A nanobody against ribosomal protein eS24

Our starting design is a nanobody that sits against a helix, the loop after it and nearby strands of the small ribosomal subunit protein eS24 from Candidatus Bathyarchaeota. Every structure and binding effect here is predicted by computation, with no experimental measurements involved.

The target, possibly one domain of the protein: MKITVISTKDNPLLGRREIDFEIQHPSTPRRVDVRKEMAAQMGVDVEKVYIVKLETKTGSHRTLGRAHIYDTVERALLVEREHIVERNKLPEEEEG

The starting nanobody: EVQLVESGGGLVQAGGSLRLSCVASGIIGILSPMAWYRQPPGNERDWVATINDRSTYYADSVKGRFTVSRDNAKNTLYLQMNSLEPEDTATYYCWDFKRDIWGQGTLVTVSS

Here is the predicted structure of the unmutated complex.
Amino acid sequence: MKITVISTKDNPLLGRREIDFEIQHPSTPRRVDVRKEMAAQMGVDVEKVYIVKLETKTGSHRTLGRAHIYDTVERALLVEREHIVERNKLPEEEEG
Amino acid sequence: EVQLVESGGGLVQAGGSLRLSCVASGIIGILSPMAWYRQPPGNERDWVATINDRSTYYADSVKGRFTVSRDNAKNTLYLQMNSLEPEDTATYYCWDFKRDIWGQGTLVTVSS
Repeated sequence: MKITVISTKDNPLLGRREIDFEIQHPSTPRRVDVRKEMAAQMGVDVEKVYIVKLETKTGSHRTLGRAHIYDTVERALLVEREHIVERNKLPEEEEG
Repeated sequence: EVQLVESGGGLVQAGGSLRLSCVASGIIGILSPMAWYRQPPGNERDWVATINDRSTYYADSVKGRFTVSRDNAKNTLYLQMNSLEPEDTATYYCWDFKRDIWGQGTLVTVSS
């Protein structure tokens, strides 16, 4: 998949970088795959990356998204909304 | 105030090689993570490669042909480009993620 960064914004009060991006694809990408790809492209630990929004545009094979990349995992777990953290869990992190 | 300056671009025939350099000035600390992006003529800026303290990462289109590396003593990021193809023609930029700064770019033209 090809992630194109549209804009970035630092949020020092929350200890994170906020990224708006676009994905060009034949089908809607899975959140976990976007999380891993974003982490790789940014060179950061995947546990610091949270995909907060993915919206596929009808008829365009494009998805618009927003990610929060935190300075630390501890900051992410304190600041990020619980349902976003849960939606971003990797398969290995899920228990039972 | 950190500045990034790319160099090493030029005209090369398909199948050829180039090594790009990105020199950072005003650095305090280690350059990590750092990335290379490229912008083909008339297109958006595409990710090429990233290096951090533990590993390197590559776009599928360049995997096996390009190698990102760095020399911390010289504050320099490198991109070794082998087996160049006309589709690799672009302006190549280095990017410092933590500081959100870009270099000015260096043009690579690959002729067929």

Numbering runs sequentially along each chain, without an antibody scheme. The binder's P33 in CDR1, W47 in the framework, T50, N52 and Y57 in CDR2, and W95 in CDR3 gather around target residues A40 to G43, where the helix ends. Just beyond, binder R54 pairs with target D45. Binder F97, K98 and D100 in CDR3 meet target R17, while framework residues E44 and D46 reach target T4 and K2. All substitutions are in the binder.

Trial 1. We begin with R54D in CDR2, where the arginine forms a salt bridge with target D45. The modelled interaction gets weaker, and the variant has no reliable placement on the target. A likely reason is that an attraction between opposite charges has given way to two carboxylates facing each other.

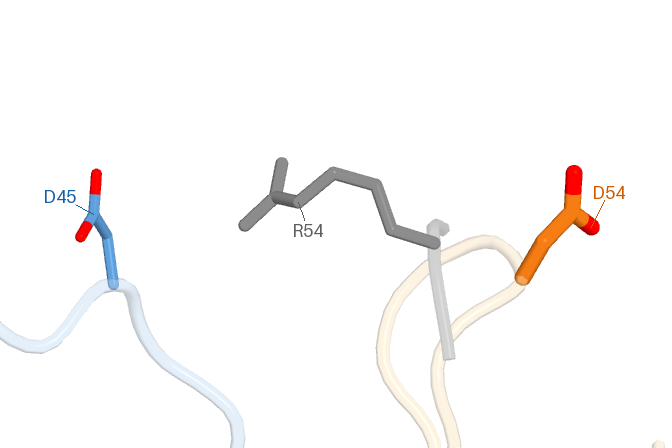
R54D beside target D45, with the old side chain in gray, the new one in orange and target residues in blue. Each close-up shows one of several predicted models, with close polar atoms joined by dashes; only those that persist from model to model count as bonds in the text.

Trial 2. Next comes T50A/F97R. T50 rests on target Q41 and hydrogen-bonds to its backbone. F97 makes a backbone hydrogen bond to target R17 and lies against R17, M42, V44 and I69. The pair is predicted to weaken binding greatly, leaving the binding mode uncertain. Alanine lacks the hydroxyl, and arginine brings positive charge to a largely hydrophobic patch beside another arginine. Either could be responsible.

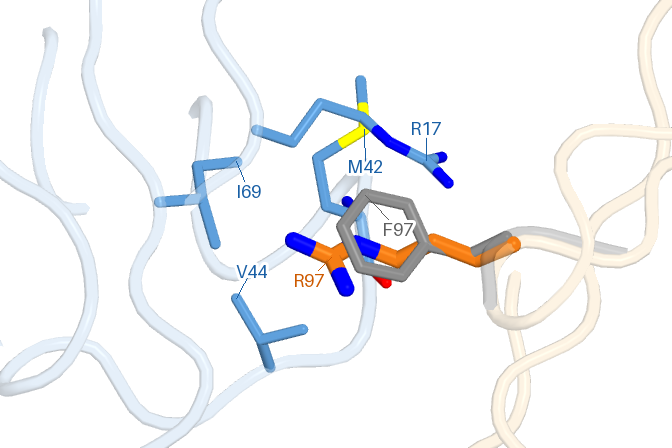
F97R with target R17, M42, V44 and I69, overlaid on the earlier design's pose.

Trial 3. T50P changes only the threonine that bonds to the backbone of target Q41. This variant comes out far behind in the prediction, with no dependable pose. Proline has no hydroxyl to offer, and its ring may also distort the strand leading into CDR2.

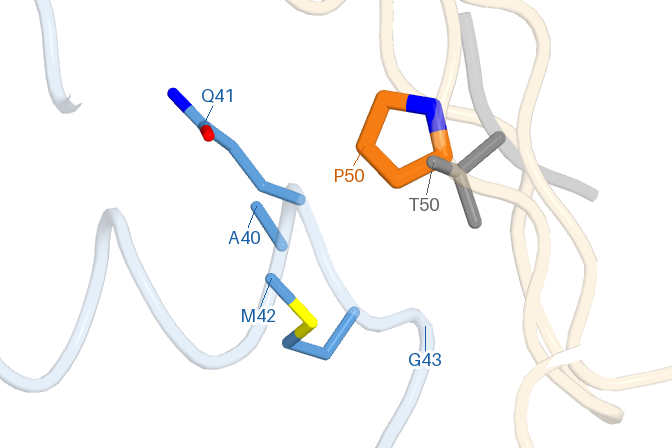
T50P with target A40 to G43, overlaid on the earlier design's pose.

Trial 4. R54N puts a neutral amide in place of the arginine paired with target D45. It is predicted to bind more weakly, and its position on the target is unclear. Since asparagine adds no negative charge, repulsion probably cannot be the whole story in trial 1. Losing arginine's charge or reach may be enough.

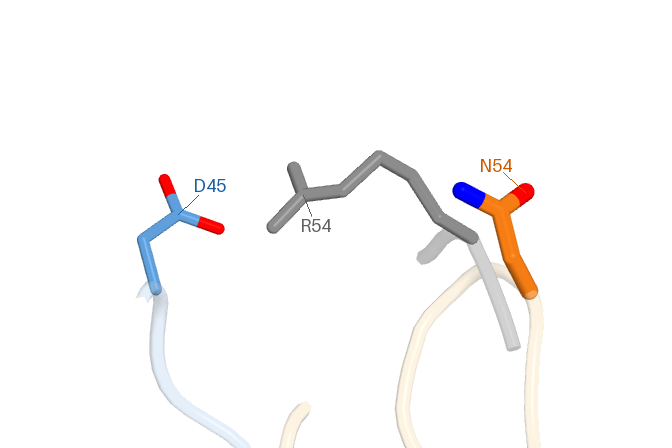
R54N beside target D45.

Trial 5. Now take N52D in CDR2, where asparagine touches target G43 and hydrogen-bonds to its backbone. The modelled interaction gets much weaker, and no convincing arrangement emerges. Aspartate has nearly the same shape but cannot ordinarily donate a side-chain hydrogen bond, which would matter if the partner is a backbone carbonyl.

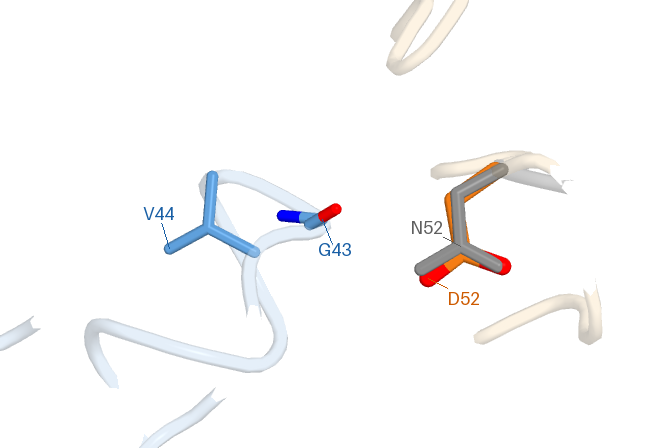
N52D with target G43 and V44, overlaid on the earlier design's pose.

Trial 6. N52L/D100E changes that same partner of target G43, along with the CDR3 aspartate that hydrogen-bonds to target T8 and leans on R17. Together they are predicted to impair binding, and the new contacts cannot be read with confidence. Leucine gives up side-chain hydrogen bonding and glutamate moves the carboxylate farther out, but this trial cannot separate the two effects.

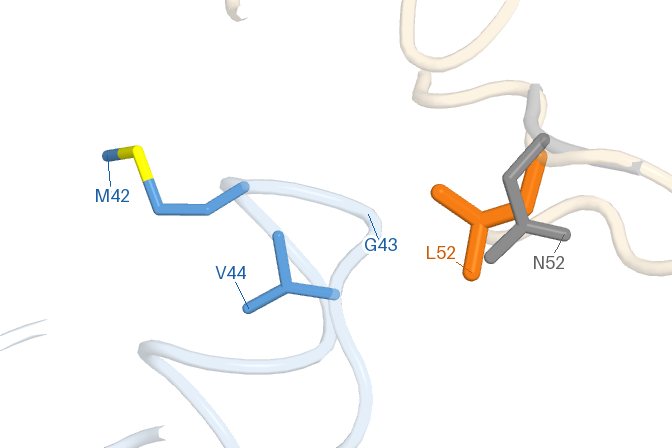
N52L with target M42, G43 and V44, overlaid on the earlier design's pose.

Trial 7. D100Y places an aromatic ring where aspartate meets target T8 and R17. The variant is predicted to bind far more weakly and finds no trustworthy pose. Tyrosine can form hydrogen bonds, but its hydroxyl sits at the end of a bulky side chain that may not fit here.

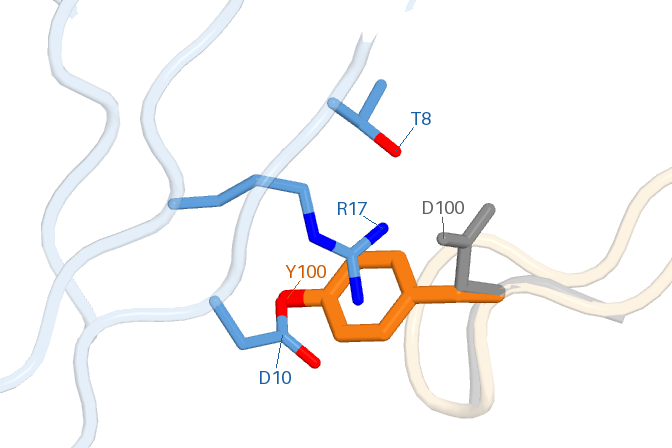
D100Y with target T8, D10 and R17, overlaid on the earlier design's pose.

Trial 8. With D100E alone, the residue facing target T8 and R17 keeps its charge and gains one carbon. It falls far behind in the prediction, its placement unresolved. Negative charge appears insufficient, so reach may be what counts. The loss is larger than when N52L accompanied it, a difference the contacts do not explain.

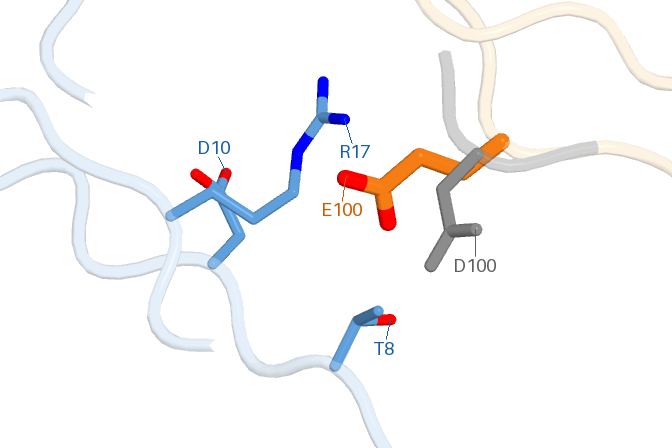
D100E with target T8, D10 and R17.

Trial 9. D100S tries a shorter polar side chain at the same contact with target T8 and R17. The modelled interaction gets substantially weaker, without a well-defined complex. Serine may be too small to reach T8 while also resting on R17. With the longer replacements, this suggests a narrow preference in size.

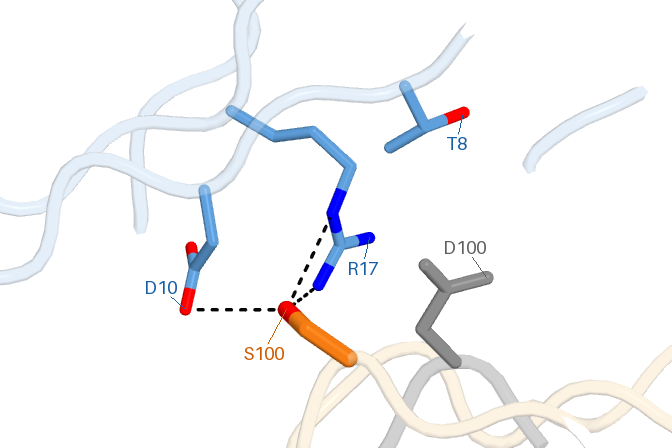
D100S with target T8, D10 and R17.

Trial 10. In I30P/D100N, the CDR1 isoleucine has no consistent target contact, while the aspartate is again the partner of target T8 and R17. The pair comes out ahead in the prediction, and both substitutions are carried forward. N100 keeps the bond to T8 and the contact with R17, and P30 makes no lasting contact. Asparagine preserves aspartate's size without its charge, perhaps useful near target D10, and proline may stiffen CDR1. Neither is tested alone, so we cannot assign the gain.

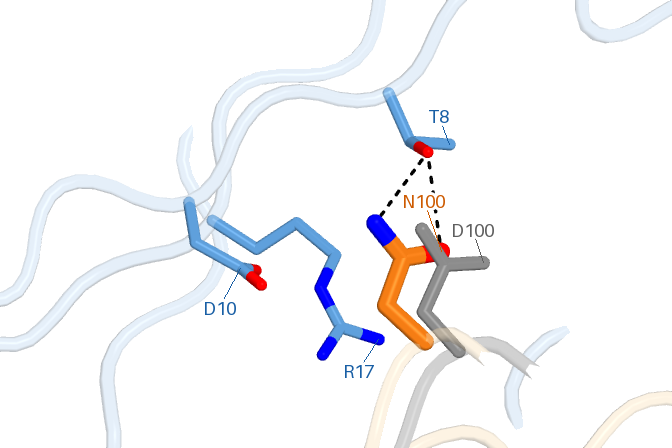
D100N with target T8, D10 and R17.

Trial 11. In the best design so far, P33 of CDR1 rests against target G43, and P33V replaces it. This is predicted to impair binding severely, and the pose becomes uncertain. Valine is also small and hydrophobic, so proline's compact ring or its restraint on the backbone is probably what suits this spot.

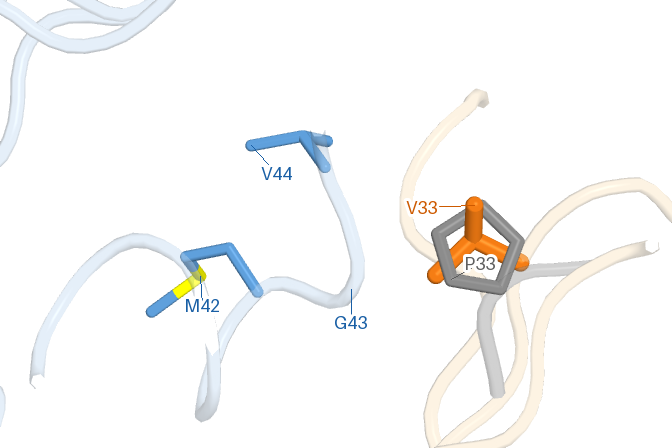
P33V with target M42, G43 and V44.

Trial 12. We return to N52D, now with P30 and N100 present and the asparagine still bonded to the backbone of target G43. The variant is predicted to bind much more weakly, with no credible placement. Seeing this in two backgrounds supports the idea that the site needs a neutral hydrogen-bond donor.

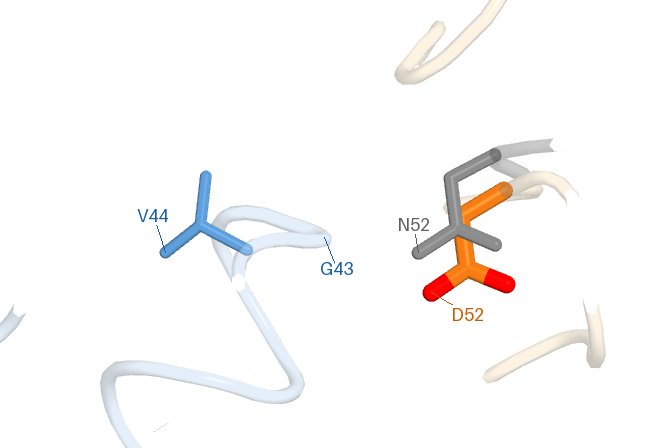
N52D with target G43 and V44.

Trial 13. T50D introduces a carboxylate where threonine touches target Q41 and bonds to its backbone. The modelled interaction gets far weaker, and the contacts are left undetermined. Burying a charge beside the end of the helix is probably costly, and aspartate, like alanine and proline, lacks threonine's hydroxyl.

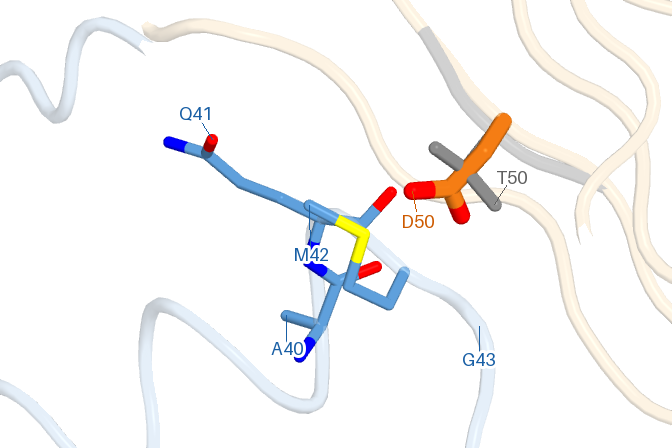
T50D with target A40 to G43, overlaid on the earlier design's pose.

Trial 14. N52P/R54K alters both the hydrogen bond to target G43 and the salt bridge to target D45. It comes out a long way behind in the prediction and yields no reliable pose. Proline removes the amide and may reshape CDR2, while lysine keeps the charge with a different geometry. How lysine would fare alone remains open.

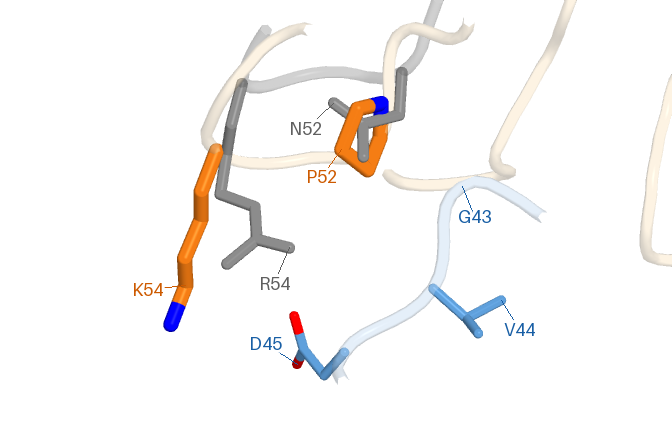
N52P/R54K with target G43, V44 and D45.

Trial 15. G29A adds a methyl group to a CDR1 glycine that has no regular contact with the target. It is predicted to strengthen binding and joins the best design so far. A29 makes no steady contact either, so the interface does not explain the gain. Alanine may help by limiting the loop's flexibility.

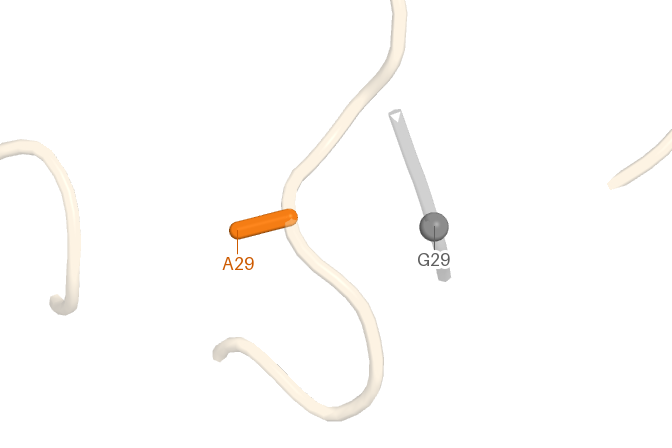
G29A, with the old binder overlaid on the new pose and no target residue close enough to be drawn.

Trial 16. F97Y adds a hydroxyl to the ring lying against target R17, M42, V44 and I69, at a position whose backbone bonds to R17. The modelled interaction gets stronger, and we keep the tyrosine. The backbone bond and the contacts with R17, M42 and V44 remain, while the contact with I69 drops out. The ring probably still suits this patch, but no new hydrogen bond appears to account for the gain.

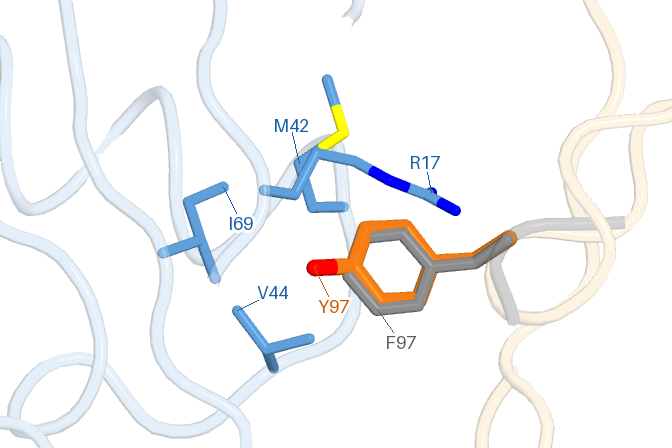
F97Y with target R17, M42, V44 and I69.

Trial 17. Y97F/K98S changes two CDR3 residues that both make backbone hydrogen bonds to target R17, with Y97 also lying on R17, M42 and V44. The pair is predicted to weaken binding sharply. F97 retains those contacts and binder N52 gains some packing against target G43, but S98 loses its bond and only grazes R17. Undoing F97Y presumably costs something, and the lost bond suggests that lysine helps hold the backbone in place.

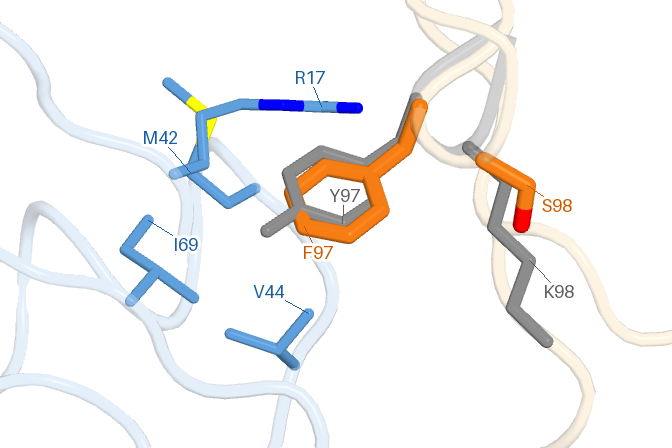
Y97F/K98S with target R17, M42, V44 and I69.

Trial 18. P33Y/T50F puts aromatic rings in place of the proline against target G43 and the threonine bonded to target Q41. This variant is predicted to bind far more weakly, and its pose is unsettled. Either ring could crowd the end of the helix, and phenylalanine also removes the hydroxyl.

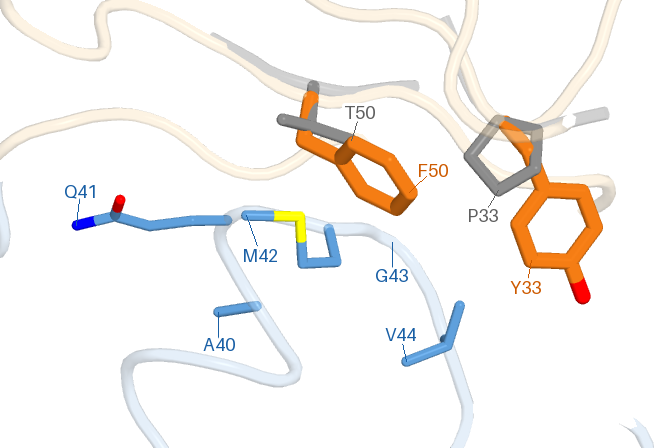
P33Y/T50F with target A40 to V44, overlaid on the earlier design's pose.

The best design overall is the one from trial 16, carrying G29A/I30P/F97Y/D100N. It comes out far ahead of the start in the prediction, although confidence in its interface is only moderate.

Its sequence: EVQLVESGGGLVQAGGSLRLSCVASGIIAPLSPMAWYRQPPGNERDWVATINDRSTYYADSVKGRFTVSRDNAKNTLYLQMNSLEPEDTATYYCWDYKRNIWGQGTLVTVSS

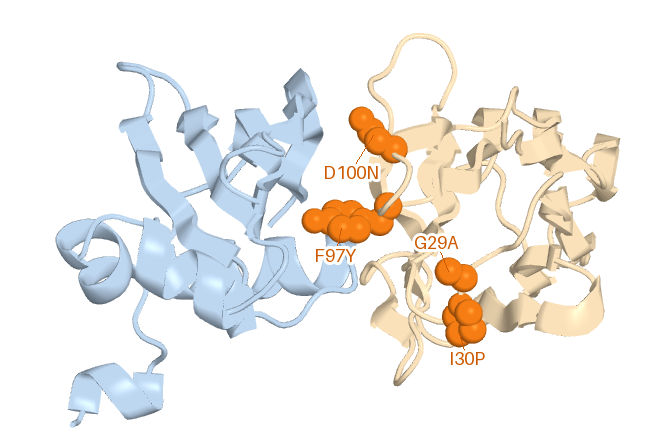
The final complex, with the target in pale blue, the binder in pale orange and side chains that differ from the start as orange spheres.

So what does this target want? Around target Q41 and G43, the predictions favor compact binder residues: proline at 33, threonine at 50 and asparagine at 52, the latter two bonding to the target's backbone. Against target R17, M42 and V44, they favor an aromatic ring at binder position 97, preferably tyrosine, with K98 beside it. Position 100 appears to need a polar side chain the size of asparagine or aspartate. Arginine remains the preferred residue at 54, although its salt bridge to target D45 is absent from the final model.

The binder's W47, Y57 and W95 pack against target Q41, A40 and M42, and its E44 and D46 engage target T4 and K2, but none of these is varied. Away from the interface, the predictions favor alanine at 29 and accept proline at 30 together with N100. They argue against acidic residues at binder positions 50, 52 and 54, against replacing P33 or T50, and against a longer or shorter side chain at 100.